# An antibody against a helical face of ribosomal protein bL12

The binder covered a mostly helical surface of large ribosomal subunit protein bL12 from Nostoc sp., where leucine and isoleucine side chains lay among lysines and other charged residues. It was an antibody Fv with a heavy chain (HC) and a light chain (LC). All structures and binding outcomes here were computed predictions, and none was measured.

Target sequence: SAATDQILDQLKSLSLLEAAELVKQIEEAFGVSAAAPAGGMMMMAAPGAAAAAEPVEEQTEFDVVLESVPADKKIAVLKIVREITGLGLKEAKDLVEAAPKAVKEAIAKDAAEDAKKRIEEAGGKVTVK

Starting design: VH: QVQLQESGPGLVKPSQTLSLTCSFSGFSSPTDDKDFGWIRQPSGKGLEWLAHILDDDDTYYNPSLKSRLTISKDTSKNQVSLKITSVTAADTAVYFCARVPYYSLIVLSWGQGTLVTVSS VL: DIQMTQSTSSLSASVGDRVTITCRASQSIDDLLNWYQQKPGKAVKLLIYWAKNLYSGVPSRFSGSGSGTDYTLTISSLQQEDFATYFCQQADDLPLTFGQGTKLEIK

The two are predicted to dock like this:
């Protein structure tokens, strides 16, 4: 785009030291590494791309997976699963007994981390993915 | 561990009101749900669930006895109570206080029971 | 109401025996079945919840099985302290209902 072409022209005027410094600043600003990926990821200089690292797309929807429940914690985890899901007793029992099993799918990160925290406090093992 | 102890009158005359009290202790957290029920066992017979009171004081009653039953809870005294009006000989039984979380309907703890006899 | 039937009211057995106690529900209860032990003068104890899960502190000689309407409690090698009355209870719907009990007696 016109904006990326202008940025590229400005980058071309930098010394080697200034380019290295800018790469570090870009890494800090975007939380990415500009190092060439070993193991099969090509560092692509696409038309209009900056010489810095590609931005990483952030995930906006998350799944809360109940991985396992210790035998002595199933009743406590059941309570929390019922509160989070609104499931009836039978359905919540089946979920707890069927772990690993998703408790919630495609929800916001903060809701997923809250659910994880509550289930872990009851004694369940949880993954947010 | 949750501990439950029933207290009752032992003997009640027909047509009177039977009043039972259960003292509870041993909850490990103030946020634990205090869900209690009453279960009775007539001599030589099976167990009969009577009533349930939840942490928020919502109540549920066995439909066969609902008009005669009142369950209540006083957490400041650590007590759960049951009243049965208009008793007859059929109400003679051992009465158990129980901890029964509503979310699971598993009876986790039972008291030792108190015998109530209805006789003139 | 869901009726719970324990067809055997009394069993005689000796220490060391394998004992099986049965319980039948009038409709499917989806493994929402609990087992309790009652001894005179003692508080009733939970043994098994959700048909097959051993409650904390219960000896491993106790086990539960079954599904749908038919459930069993098994004591694999009977001990002296196991002579008691055993009840099943359904947790699927209110009112909560119990089997009539099976009294396990010394032969």
């Amino acid at each position: 785009s016109a904006a990326t072409d202008q940025i590229l022209d400005q980058l071309k005027s930098l010394s080697l030291l200034e380019a290295a410094e800018l790469v570090k600043q870009i890494e800090e600003a975007f939380g990415v590494s500009a190092a060439a990926p070993a193991g099969g990821m090509m560092m692509m200089a696409a038309p209009g791309a900056a010489a810095a690292a590609e931005p990483v797309e952030e995930q906006t929807e998350f799944d809360v997976v109940l991985e396992s429940v210790p035998a002595d914690k199933k009743i406590a985890v059941l309570k929390i699963v019922r509160e989070i899901t609104g499931l009836g007793l039978k359905e919540a029992k089946d979920l707890v007994e069927a772990a690993p099993k998703a408790v919630k799918e495609a929800i916001a990160k903060d809701a997923a981390e809250d659910a994880k925290k509550r289930i872990e406090e009851a004694g369940g093992k949880v993954t947010v993915k | 561990q949750v501990q439950l102890q029933e207290s009752g009158p032992g003997l009640v005359k027909p047509s009177q009101t039977l009043s039972l009290t259960c003292s509870f202790s041993g909850f490990s957290s103030p946020t634990d749900d205090k869900d209690f029920g009453w279960i009775r066992q007539p001599s030589g017979k099976g167990l009969e669930w009577l009533a349930h009171i939840l942490d928020d004081d919502d109540t549920y009653y066995n439909p066969s006895l609902k008009s005669r039953l009142t369950i209540s809870k006083d957490t400041s005294k650590n007590q759960v109570s049951l009243k049965i009006t208009s008793v007859t000989a059929a109400d003679t039984a051992v009465y158990f206080c129980a901890r029964v979380p509503y979310y699971s309907l598993i009876v986790l703890s039972w008291g030792q029971g108190t015998l109530v006899t209805v006789s003139s | 109401d869901i009726q719970m039937t324990q067809s055997t009211s009394s069993l005689s057995a000796s220490v060391g025996d394998r004992v099986t106690i049965t319980c039948r529900a009038s409709q499917s209860i989806d493994d929402l079945l609990n087992w309790y032990q009652q001894k005179p003068g003692k508080a009733v104890k939970l043994l098994i919840y959700w048909a097959k899960n051993l409650y904390s502190g219960v000896p491993s000689r106790f086990s539960g099985s079954g599904s749908g309407t038919d459930y069993t409690l098994t004591i694999s090698s009977l001990q002296q302290e196991d002579f008691a009355t055993y009840f099943c209870q359904q947790a699927d719907d209110l009112p909560l209902t119990f089997g009539q009990g099976t009294k396990l007696e010394i032969k």

Numbering is sequential along each chain, without an antibody scheme. Binder residues carry HC or LC, and unprefixed residues belong to the target.

At the start, HC Asp33 formed a salt bridge with Lys79, HC Tyr103 rested against that same lysine, and HC Ile106 and LC Tyr49 covered Ile75. LC Trp50 lay across Lys74, Leu78, Lys93 and Glu97, while LC Asp30 paired with Lys90.

## The heavy chain around Lys79

Round 1 tried HC D33W with LC D31W, and predicted binding was far weaker. HC Trp33 packed against Lys79 and Glu83 and hydrogen-bonded to the latter, while LC Trp31 settled on Lys93. The salt bridge to Lys79 was gone, however. The added contacts may not have repaid that loss, though neither mutation was tested alone. The starting design remained the running best.

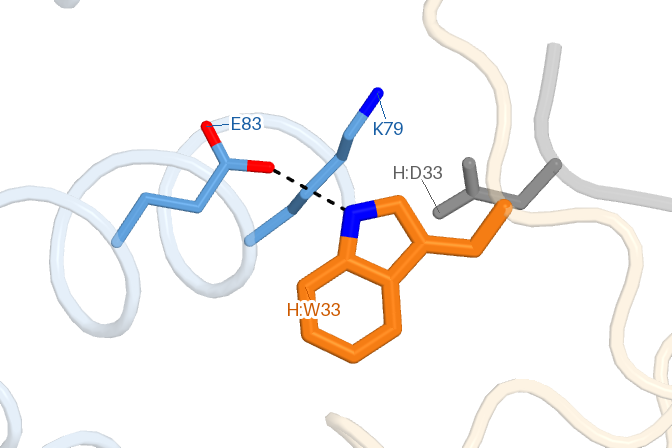
HC D33W beside Lys79 and Glu83, with the old side chain gray, the new one orange and target residues blue. Dashes in these pictures mark polar contacts in a single prediction; the discussion ignores those that don't recur across predictions.

Round 2 combined HC Y103F, HC S104V and LC A91S. Computed binding went up slightly, and all three entered the running best. HC Phe103 kept the tyrosine's Lys79 contact and backbone hydrogen bond to Arg82, and also reached Ile75 and Leu78. HC Val104 packed against Leu78, which serine had only grazed, while LC position 91 stayed at the fringe of Leu89. Shedding hydroxyl groups plausibly suited the heavy-chain loop to this nonpolar patch.

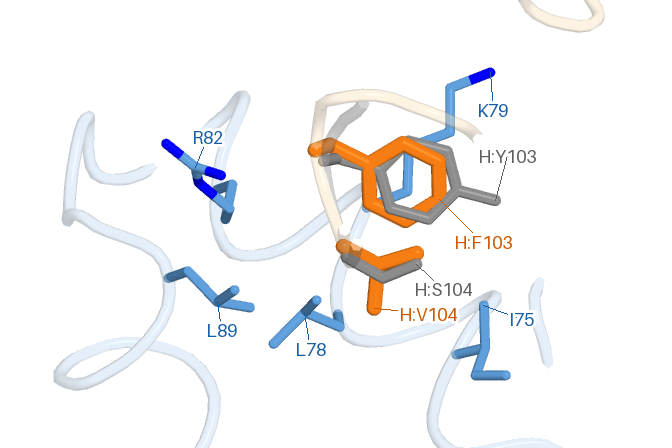
HC Y103F and HC S104V with Ile75, Leu78, Lys79, Arg82 and Leu89.

In round 3, the reversions HC F103Y and LC S91A left predicted binding about the same and were not kept. The tyrosine gave up Ile75 and Leu78, and LC Ala91 hardly reached Leu89. Only HC Val104 now differed from the start, hinting that it contributed to the earlier small gain.

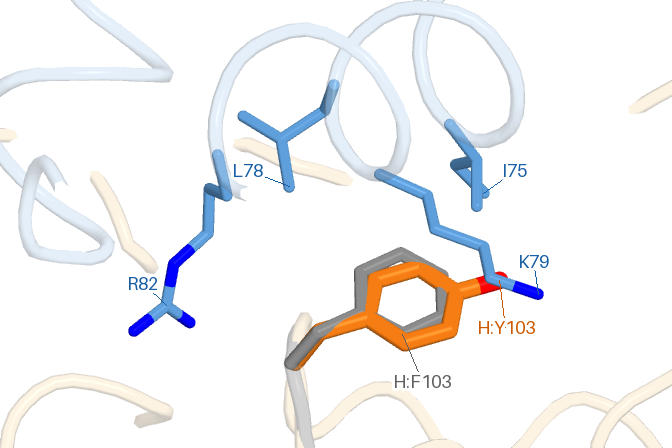
HC F103Y with Ile75, Leu78, Lys79 and Arg82.

## The light chain's lysine contacts and the Ile75 patch

Round 4 introduced LC W50E and LC N53E, and the modelled interaction got much weaker, so both were dropped. Tryptophan had supplied broad packing, and asparagine had hydrogen-bonded to Lys74 and Glu97. The mutant could not be placed reliably, leaving its contacts unknown. Glutamates might seem suited to a lysine-rich surface, but these removed a large ring and may have been repelled by Glu97.

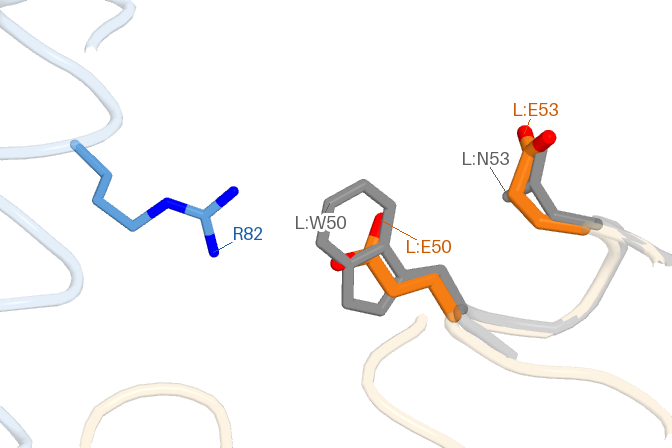
LC W50E and LC N53E with Arg82, the old binder laid onto the new pose.

Round 5 paired HC F103Y with LC D30S. Computed binding held roughly level, and the running best stood. Serine preserved the aspartate's Lys90 packing and backbone hydrogen bond to Lys93, while removing a negative charge near Asp94. Tyrosine again lost Ile75 and Leu78, so a small benefit and a small cost may have cancelled.

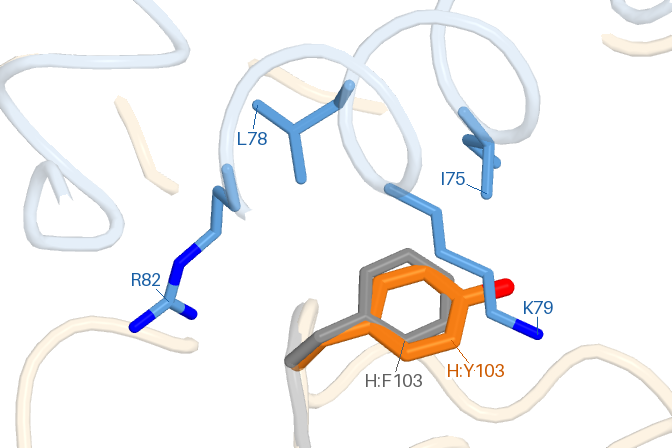
HC F103Y shown against Ile75, Leu78, Lys79 and Arg82.

With HC I106L and LC D30S in round 6, predicted binding was stronger, and the pair was carried forward. Leucine covered Ile75 as isoleucine had. LC Ser30 hydrogen-bonded to Lys90 in place of the backbone bond to Lys93, and the like-charge pairing with Asp94 disappeared. Relief of repulsion, a better-fitting leucine, or both could explain the gain.

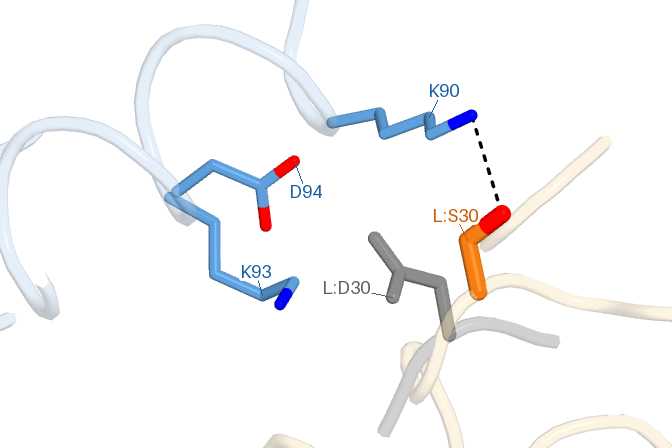
LC D30S with Lys90, Lys93 and Asp94.

## The aromatic residues over Leu78

Round 7 made HC F103I, HC L106I and LC W50Q. Computed binding fell sharply, and none was retained. No dependable arrangement of the complex emerged. Both rings that had lain against Leu78 were gone, and their smaller replacements probably could not cover the same surface.

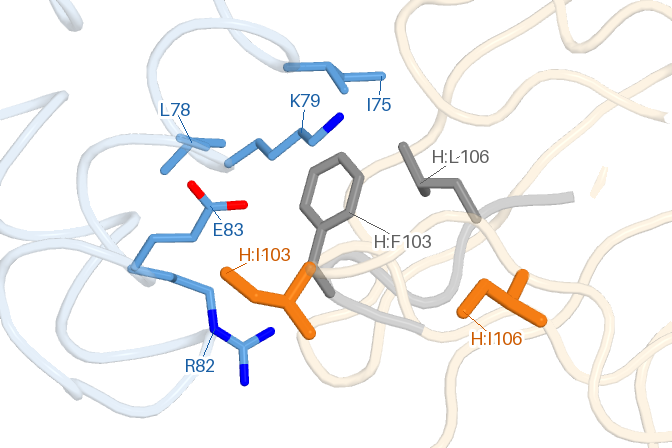
HC F103I and HC L106I with Ile75, Leu78, Lys79, Arg82 and Glu83.

Round 8 applied HC F103Y and LC S30D, which weakened the modelled interaction and left the running best unchanged. Tyrosine lacked the packing against Ile75 and Leu78, aspartate lacked serine's hydrogen bond to Lys90, and LC Trp50 lost touch with Glu97. Because HC Tyr103 had been tolerated in rounds 3 and 5, the aspartate or the combination seemed the likelier cause.

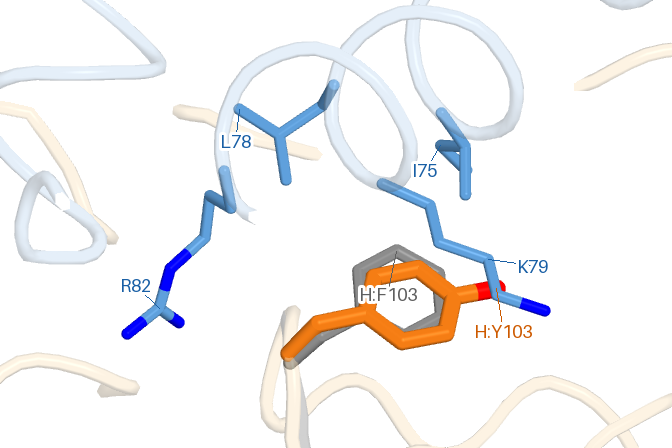
HC F103Y near Ile75, Leu78, Lys79 and Arg82.

HC D33L and HC F103V came together in round 9. Predicted binding was much weaker, and they were discarded. The complex was too uncertain for new contacts to be read. Still, leucine could not form the old salt bridge to Lys79, and valine presumably lacked the phenylalanine's reach.

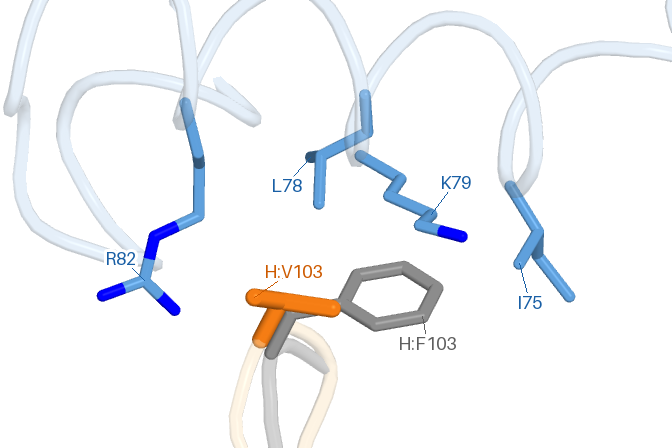
HC F103V with Ile75, Leu78, Lys79 and Arg82.

Round 10 tested HC F103Y with HC V104F, and computed binding dropped steeply, so the running best stayed. The binder again had no trustworthy placement. Tyrosine had not caused such disruption before, which suggested that phenylalanine was too bulky for the space HC Val104 occupied against Leu78.

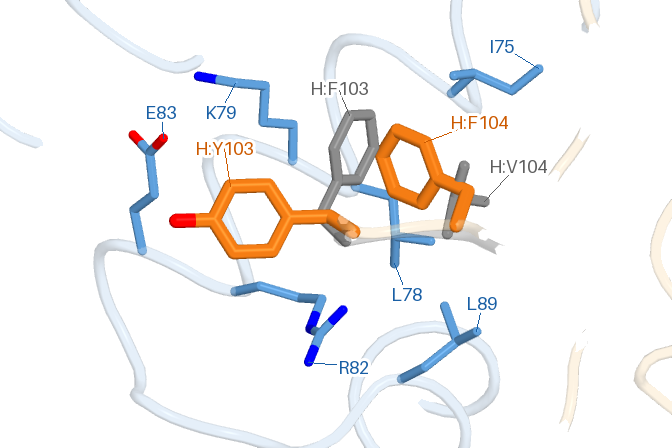
HC F103Y and HC V104F with Ile75, Leu78, Lys79, Arg82, Glu83 and Leu89.

## Heavy-chain positions outside the contact surface

In round 11, HC K34R and HC V100I made little difference to predicted binding and were not adopted. Neither position touched the target consistently before or after these conservative mutations. HC Thr31 gained a backbone hydrogen bond to Lys79, without evident benefit.

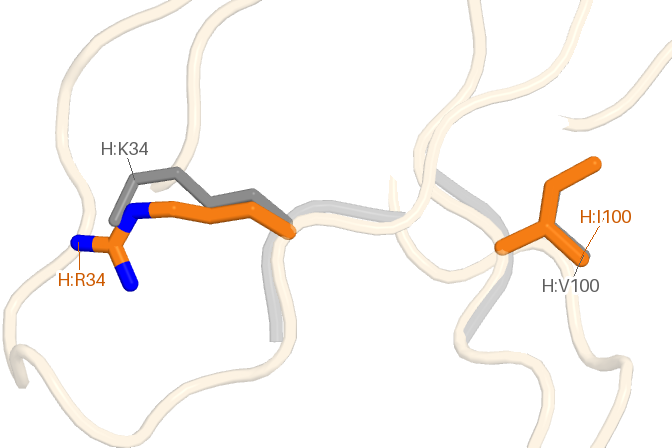
HC K34R and HC V100I, with no target residue close enough to draw.

Round 12 brought HC L54D and HC Y60K. The modelled interaction got slightly stronger, and both joined the running best. Neither the old nor the new residues made steady contact with the target, and LC Tyr49 lost its packing against Lys74. The contacts did not explain this gain.

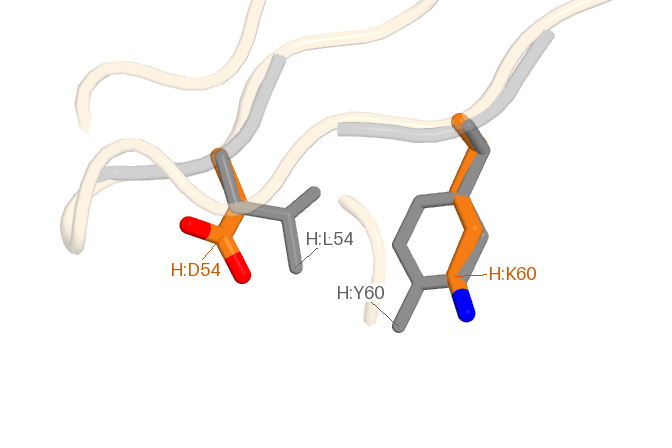
HC L54D and HC Y60K, with no target residue within drawing range.

## Around Lys74, Ile75 and Arg82

Round 13 combined HC F103Y, HC L106I and LC N53D. Predicted binding was far weaker, and the set was rejected. LC Asp53 formed a salt bridge with Lys74 but put a negative charge beside Glu97, formerly the asparagine's hydrogen-bond partner. HC Ile106 only brushed Ile75, HC Tyr103 lost Ile75 and Leu78, and HC Val104 shifted from Leu78 to Ile75. Repulsion and looser packing may together have outweighed the new salt bridge.

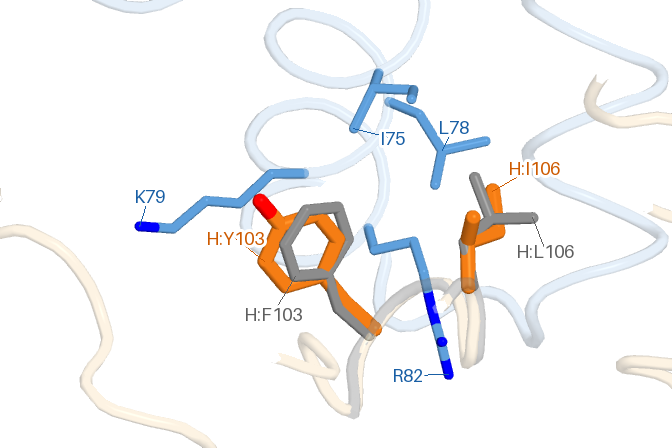
HC F103Y and HC L106I with Ile75, Leu78, Lys79 and Arg82.

After HC Y102D and LC Y55F in round 14, computed binding was essentially unchanged, and neither was kept. Before and after, HC position 102 merely skimmed Arg82 and LC position 55 skimmed Ile75, so probably little was at stake.

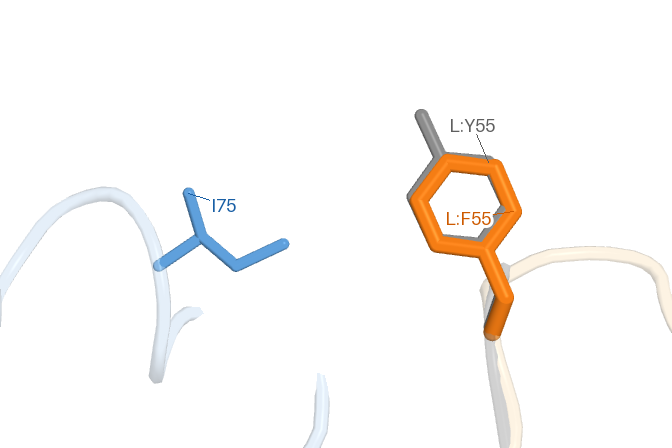
LC Y55F beside Ile75.

## The whole interface

The best design overall came from round 12, with far stronger predicted binding than the start and a confidently modelled interface. It carried HC L54D, Y60K, Y103F, S104V and I106L, together with LC D30S and A91S.

Final design: VH: QVQLQESGPGLVKPSQTLSLTCSFSGFSSPTDDKDFGWIRQPSGKGLEWLAHIDDDDDTKYNPSLKSRLTISKDTSKNQVSLKITSVTAADTAVYFCARVPYFVLLVLSWGQGTLVTVSS VL: DIQMTQSTSSLSASVGDRVTITCRASQSISDLLNWYQQKPGKAVKLLIYWAKNLYSGVPSRFSGSGSGTDYTLTISSLQQEDFATYFCQQSDDLPLTFGQGTKLEIK

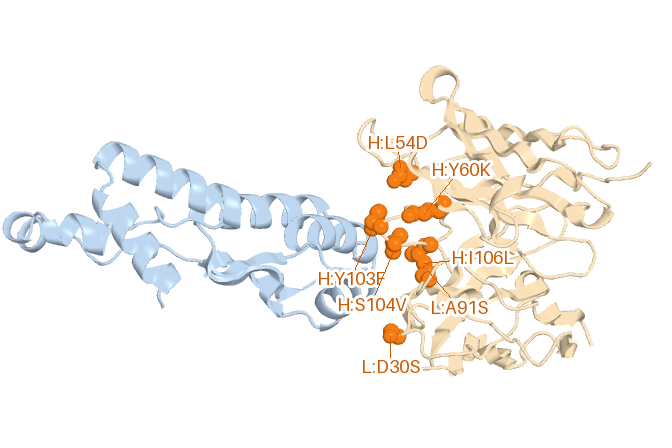
The final complex, with the target pale blue, the binder pale orange and side chains that differ from the start as orange spheres.

The predictions favored nonpolar cover over Ile75 and Leu78: an aromatic ring at HC 103, preferably phenylalanine, a compact valine at HC 104, leucine at HC 106 and the broad ring of LC Trp50. LC Tyr49 on Ile75 and LC Leu32 on Leu89, Lys90 and Lys93 also carried the interface, but were never varied.

Around that core, they favored HC Asp33 opposite Lys79, and neutral polar residues where target lysines had acidic neighbors: LC Ser30 at Lys90, and LC Asn53 between Lys74 and Glu97. They disfavored losing the central rings or HC Asp33, adding bulk at HC 104, and placing acids near Asp94 or Glu97. Because the mutations came in groups, each single-position preference remained an inference.